Nanobody designs against a pyridoxamine 5'-phosphate oxidase N-terminal domain-containing protein

Target, a pyridoxamine 5'-phosphate oxidase N-terminal domain-containing protein: MATLPEKVSSAWDNREAAIILTTVDAAGMPNSIYATCVSKYNEETLVVANNYFSKTLKNITAGSKGSILFITKEGKAYQVKGSIEYHTEGPIFTDMKSWNPVKHPGHAATALKIEEVYAGAEKLL

Starting nanobody, numbered sequentially along the chain: EVQLVESGGGLVQPGRSLTLSCAASGFTVSDFYMGWYRQAPGKQRELVAAILLDETSYADSVKGRFTISRDNAKNSIYLQMNSLRPEDTALYYCAAAEDDDLGPEYWGQGTQVTVSS

Structure prediction before any mutation:
């Protein structure tokens, strides 16, 4: 289990609103979605609220790892990869319900547990 | 073309039951988020119940009284509404969302439920 490098943690706070979450099915076919209902739970975990997942949820249920790609307001791109935990209760879920807009269902908190971090071609973690 | 067609609304007395139906065409209901929303006069539209794969969720105000279900063979979802109360009076909408967090993209025209003594 790894933590975000300090510069990537700062970059996260300066990101454009939409991130891209990518998952893969059992045959290796990727699915990517834009998400804005996202948060850094701590330096080991990024969370995407499951408001309207469909193929993404099928991939997660089948055991997919995940990738979050985000870009900063200055145009620098970062990619965070790791395993996915799917929470319908507990502290990560409760935290997600505190920031997810009330108008959205908030079915679950999709927690990316950080394993690898990239700035372009450079592997930082 | 994606279409959602609701039916089953009506006027009922408090304590009675209704079943709403939503027939979908242009996509497969089991592959997408599907939800029931309602809008009472002068209020904002609110989520009542949702189904995503095999997971369901409910607004607190309807838990234990309403049940959402899906029939894949009929490409339809349903809302079983038991123990109806006057505050359940609203226009009920069926909605579907693609895989994102922007909110439901597809909406039916709605079916009116009126609970009055």
């Amino acid at each position: 289990m790894a933590t975000l490098p300090e510069k990537v943690s700062s970059a996260w706070d300066n990101r454009e609103a939409a991130i891209i979450l990518t998952t893969v099915d059992a045959a290796g076919m990727p699915n990517s979605i834009y998400a804005t209902c996202v948060s850094k739970y701590n330096e080991e975990t990024l969370v995407v609220a499951n408001n309207y997942f469909s193929k993404t949820l099928k991939n997660i249920t089948a055991g997919s790892k995940g990738s979050i790609l985000f870009i900063t307001k200055e145009g620098k791109a970062y990619q965070v990869k790791g395993s996915i935990e799917y929470h319908t209760e507990g502290p990560i879920f409760t935290d997600m319900k505190s920031w997810n807009p009330v108008k959205h269902p908030g079915h679950a908190a999709t927690a990316l547990k950080i394993e690898e971090v990239y700035a372009g071609a450079e592997k930082l973690l | 073309e994606v279409q959602l067609v609701e039916s089953g609304g009506g006027l009922v007395q408090p304590g009675r039951s209704l079943t709403l139906s939503c027939a979908a065409s242009g996509f497969t209901v089991s592959d997408f988020y599907m939800g029931w929303y309602r809008q009472a006069p002068g209020k904002q539209r609110e989520l009542v119940a949702a189904i995503l794969l095999d997971e369901t969720s409910y607004a607190d105000s309807v838990k234990g009284r309403f049940t959402i279900s899906r029939d894949n063979a009929k490409n339809s979802i349903y809302l079983q509404m038991n123990s109806l109360r006057p505050e359940d009076t609203a226009l009920y909408y069926c909605a579907a969302a693609e895989d994102d967090d922007l909110g439901p993209e597809y909406w039916g025209q709605g079916t009116q439920v009126t609970v009055s003594s």

All structures and outcomes were computed, not measured, with each effect judged by comparing scores of predicted interfaces.

1. The first design made binder edits F32Y in CDR1 and S57R in CDR2. F32 had grazed target S54, and S57 had hydrogen-bonded to target H107. The pair was superior by the score and became the current lead. R57 lay against H107 and bonded to its backbone, while binder Y33 gained a bond to H107. A closer fit around this histidine may have helped, though neither edit was isolated.

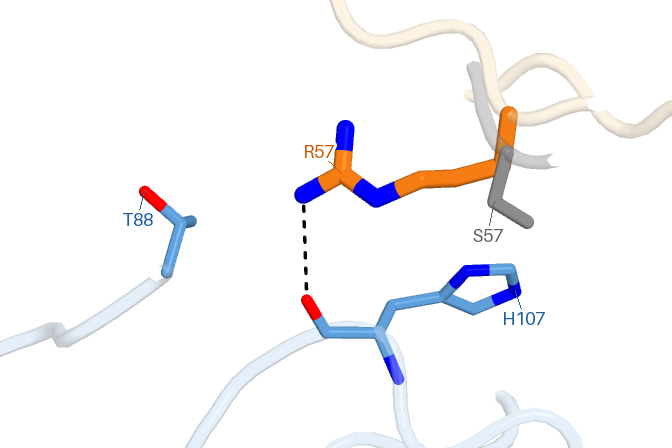
S57R beside target T88 and H107, with the old side chain gray, the new one orange and target residues blue. Throughout, dashed lines are the polar contacts of just the one model drawn; a bond that most other predictions lack is treated as absent in the text.

2. S30Y and R57E replaced a serine that had brushed target K58 and the arginine on target H107. By the score, this design was far inferior. No reliable pose emerged, so contacts could not explain the drop.

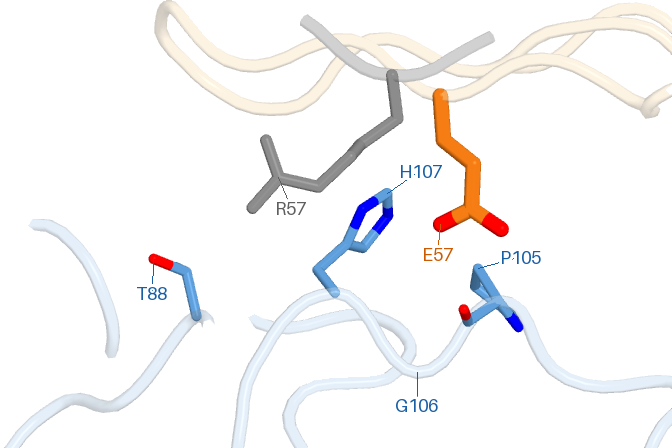
R57E with target T88, P105, G106 and H107.

3. L102G removed a CDR3 side chain with no consistent target contact. The result was inferior by the score. G102 made no consistent contact either, and hydrogen bonds from binder Y33 to target H107 and binder D101 to target C37 disappeared. Glycine may have loosened the loop.

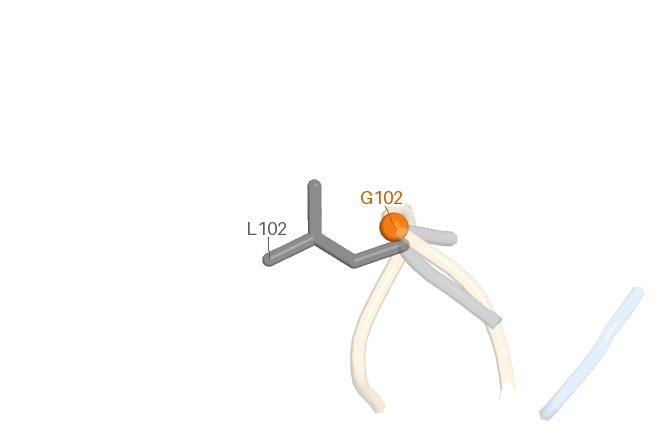
L102G, with no target residue near enough to draw.

4. L52V shortened a CDR2 residue that had rested against target S54 and L57. Far superior by the score, this design became the current lead. V52 kept only the S54 contact, binder D99 gained packing against target K55, and binder E55 left target Y86. The compact valine perhaps let the neighbouring loops settle better.

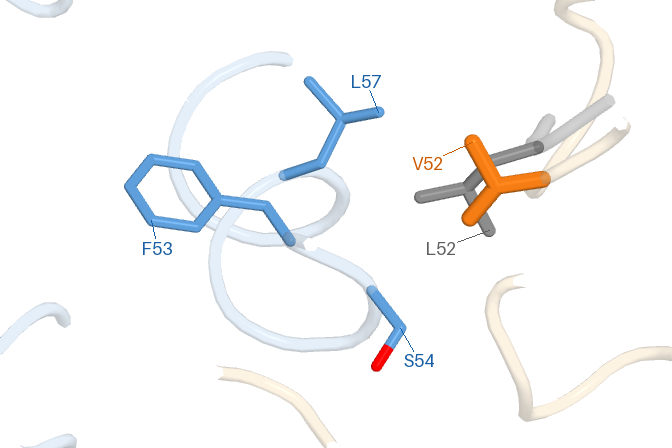
L52V with target F53, S54 and L57.

5. V52M was combined with D99L and D101S in CDR3. V52 had touched target S54; D99 had hydrogen-bonded to target N31, T56 and the S54–T56 backbone, and D101 to target T36, C37 and H104. The combination was inferior by the score. The pose moved, M52 met target Y52 and H107, and both aspartates' bonding networks vanished, a plausible cause of the decline.

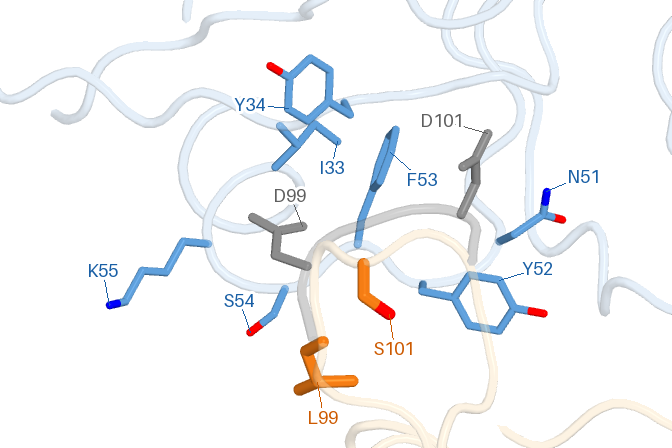
D99L and D101S with target I33, Y34 and N51 through K55.

6. L102G was tried on the current lead, where the leucine had skimmed target Y52 and H104. It proved inferior by the score. Glycine kept those faint contacts, again suggesting that the leucine mattered through loop shape.

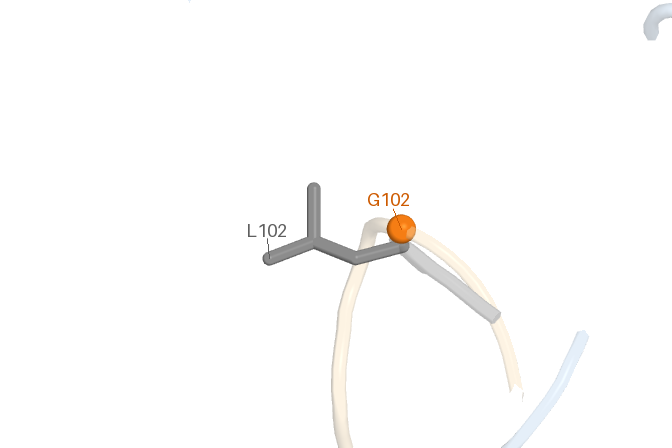
L102G, with no target residue within drawing range.

7. Y33F removed the hydroxyl from a CDR1 ring that had packed against target Y52 and bonded to H107, while D99E lengthened the aspartate at target S54–T56. The score placed this design as inferior. F33 kept the packing but lost the bond, and E99 retained the aspartate's bonding partners. Either the missing hydroxyl or the longer acid could have been responsible.

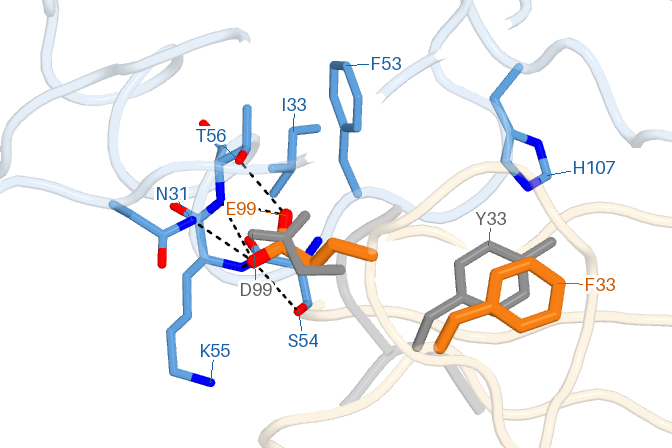
D99E and Y33F with target N31, I33, F53 through T56 and H107.

8. L53M, D101N and G103I came together. L53 had leaned on target L57 and K58, D101 had lain along target A35–C37, and G103 had grazed target Y52 and H104. The design was far inferior by the score. Its pose was too uncertain to interpret, though isoleucine may have crowded a spot suited to glycine.

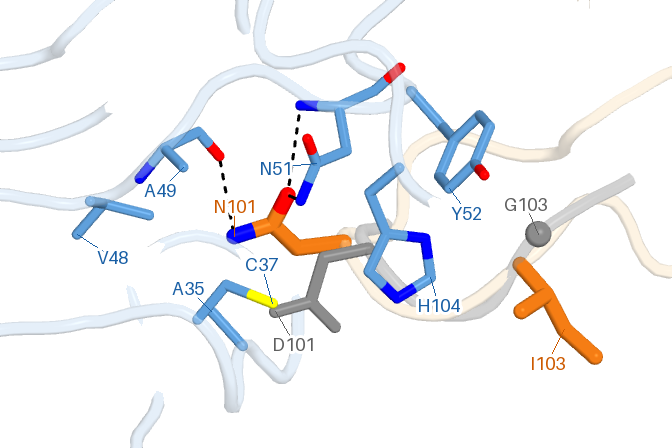
D101N and G103I with target A35, C37, N51, Y52 and H104.

9. L53V, R57K and D101N changed residues that had contacted target L57 and K58, Y86 and H107, and A35–C37, respectively. This design was about level by the score and was not kept. V53 preserved its packing, K57 stayed on H107, and N101 bonded to the target backbone at T36, C37 and A49. A neutral amide could apparently replace the acid in this combination.

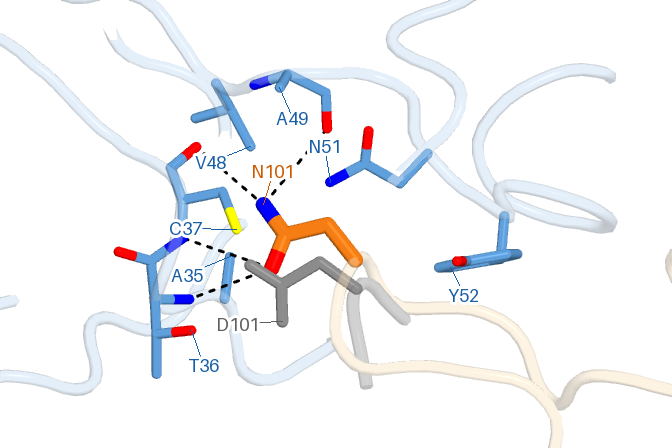
D101N with target A35, T36, C37, A49 and N51.

10. R57D was joined by E98D and D100S in CDR3. R57 had bonded to target Y86 and rested on H107, while both acids had made only glancing contacts around target Y52. The design was superior by the score and became the current lead. D57 hydrogen-bonded to H107, binder E55 regained Y86, and D98 bonded to target S54 and formed a salt bridge with K55. These polar contacts probably helped, but no edit could be credited alone.

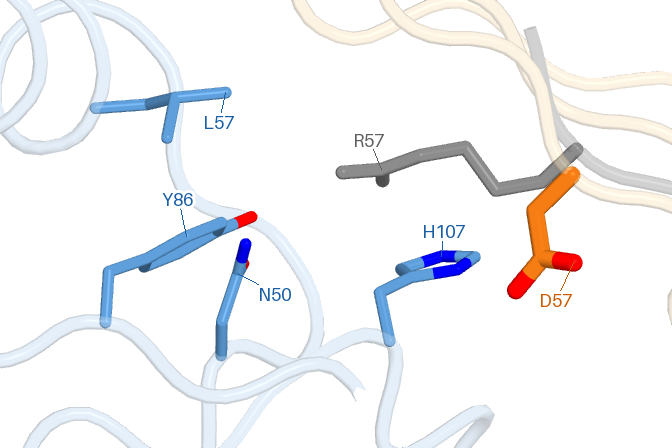
R57D with target N50, L57, Y86 and H107.

11. E55I and D99L put hydrocarbon side chains where acids had bonded to target Y86 and to target N31 and S54–T56, respectively. By the score, the pair was far inferior. I55 merely brushed target L57, and L99 had only a backbone bond to target Y34. Leucine's side chain cannot accept hydrogen bonds, which likely mattered here.

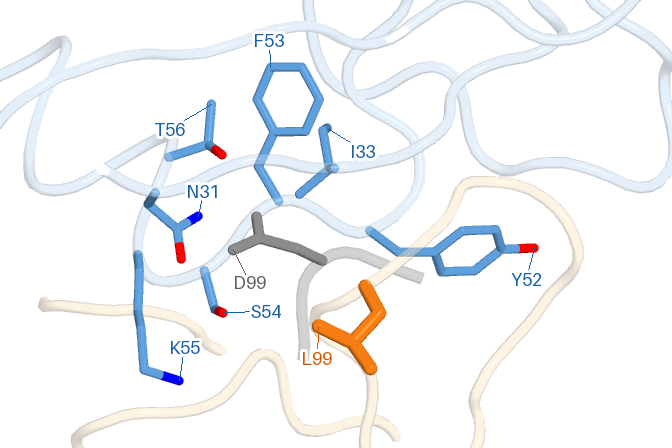
D99L with target N31, I33 and Y52 through T56.

12. E55L alone replaced the CDR2 glutamate that had touched target L57 and bonded to Y86. The score was essentially unchanged, and the current lead stayed. L55 only skimmed L57, so the Y86 bond seemed dispensable, pointing to D99L as the likelier problem in design 11.

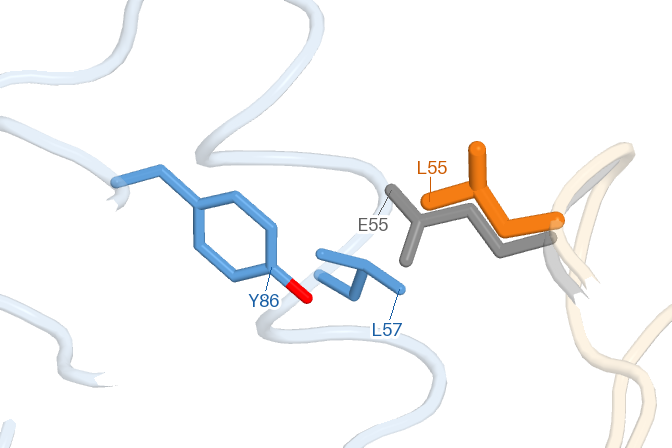
E55L with target L57 and Y86.

13. Y33S, E55L and D101P altered residues that had engaged target Y52 and H107, L57 and Y86, and A35 and T36, respectively. This design came out far inferior by the score. S33 kept Y52 but lost H107, L55 packed around Y86, and P101 bonded to T36 only through its own backbone. Since E55L alone had been neutral, suspicion fell on the lost ring and the proline.

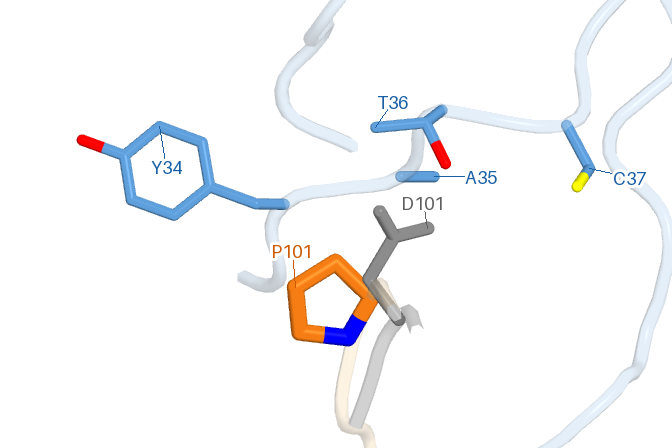
D101P with target Y34 through C37.

14. Y33I, E55P and A97T followed. Y33 and A97 had both rested against target Y52, and E55 against target L57 and Y86. The outcome was far inferior by the score. No dependable pose was available to show why; branched side chains may have fitted Y52 poorly, or proline may have distorted CDR2.

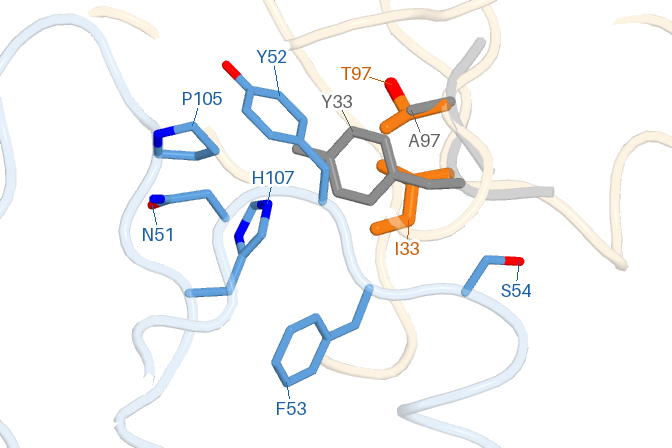
Y33I and A97T with target N51 through S54, P105 and H107.

15. Y33S and D101P, at the contacts with target Y52 and H107 and with target A35 and T36, were combined with S100N, whose serine had grazed Y52. The set was far inferior by the score. S33 made only faint contacts, N100 still grazed Y52, and P101 touched target Y34 and A35 without hydrogen bonds. The missing ring and carboxylate were again the likely causes.

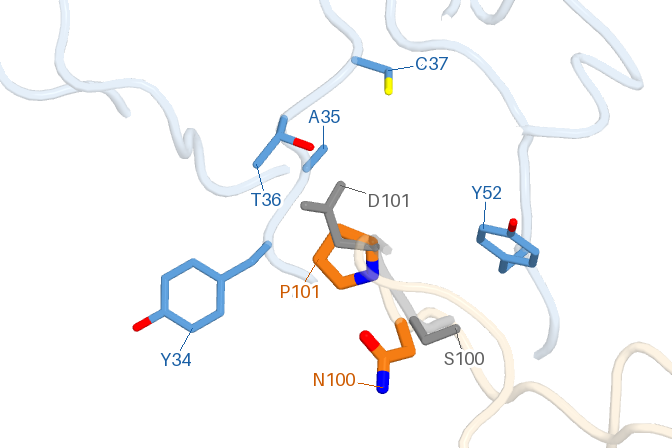
D101P and S100N with target Y34 through C37 and Y52.

16. Y33W enlarged the ring at target Y52 and H107, and D99Q replaced the acid bonded to target N31 and S54–T56. This pair was inferior by the score. W33 kept the tyrosine's contacts, but Q99 made no hydrogen bonds and binder D98 lost its salt bridge, making glutamine the likelier cause.

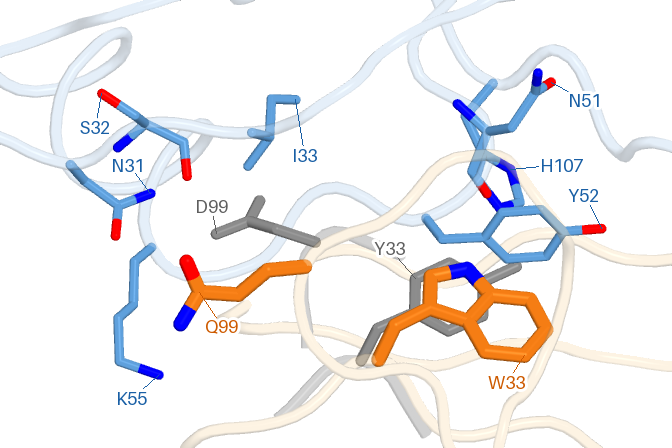
D99Q and Y33W with target N31, I33, N51, Y52, K55 and H107.

17. Y33S and E55L changed the residues that had bonded to target H107 and Y86, respectively. Against the current lead, the design was far inferior by the score. S33 touched only target Y52, L55 made glancing contacts, and binder D57 lost H107. Given design 12, the loss most likely came from removing the tyrosine.

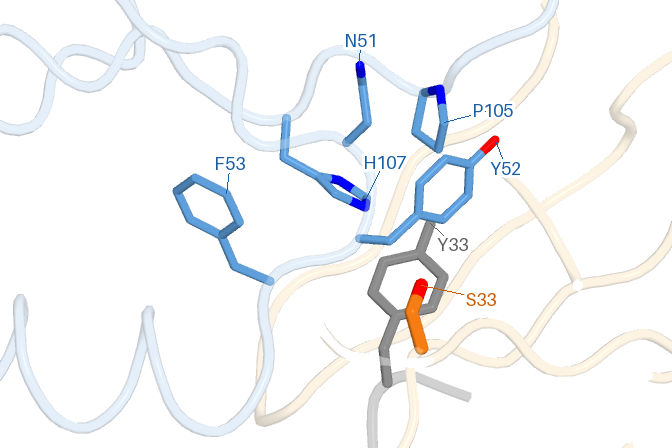
Y33S with target N51, Y52, F53, P105 and H107.

Design 10 was the best overall, far superior to the start by the score and with a confidently predicted interface. It carried F32Y, L52V, S57D, E98D and D100S.

Final sequence: EVQLVESGGGLVQPGRSLTLSCAASGFTVSDYYMGWYRQAPGKQRELVAAIVLDETDYADSVKGRFTISRDNAKNSIYLQMNSLRPEDTALYYCAAADDSDLGPEYWGQGTQVTVSS

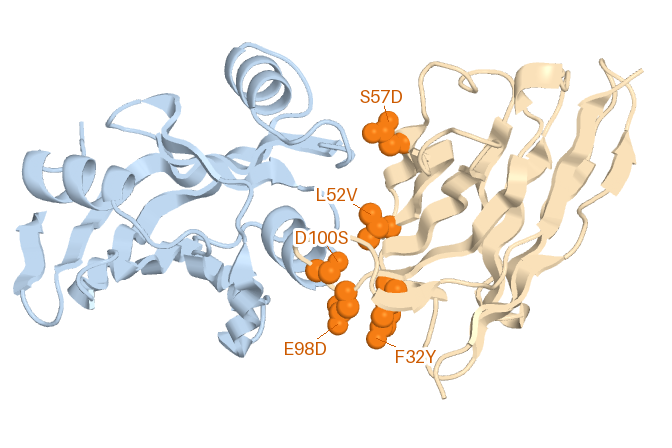
The final complex, with the target pale blue, the binder pale orange and side chains that differ from the start as orange spheres.

The predictions favored a binder with tyrosine at 33, packing against target Y52 and bonding to H107, and aspartate at 99, whose short carboxylate suited the backbone of target S54–T56. They also favored compact valine at binder position 52, the only edit to give a large gain alone, and a hydrogen-bonding aspartate or perhaps asparagine at 101 beside target T36.

Supporting contacts came from an aliphatic residue at binder position 53 against target L57 and K58, and from binder D57 and D98 facing target H107 and K55. Binder position 57 showed no simple charge preference, and 55 tolerated leucine. The predictions disfavored serine at 33, glycine at 102 and every design that replaced D99 or introduced proline, although those last two kinds of edit were only tried alongside others.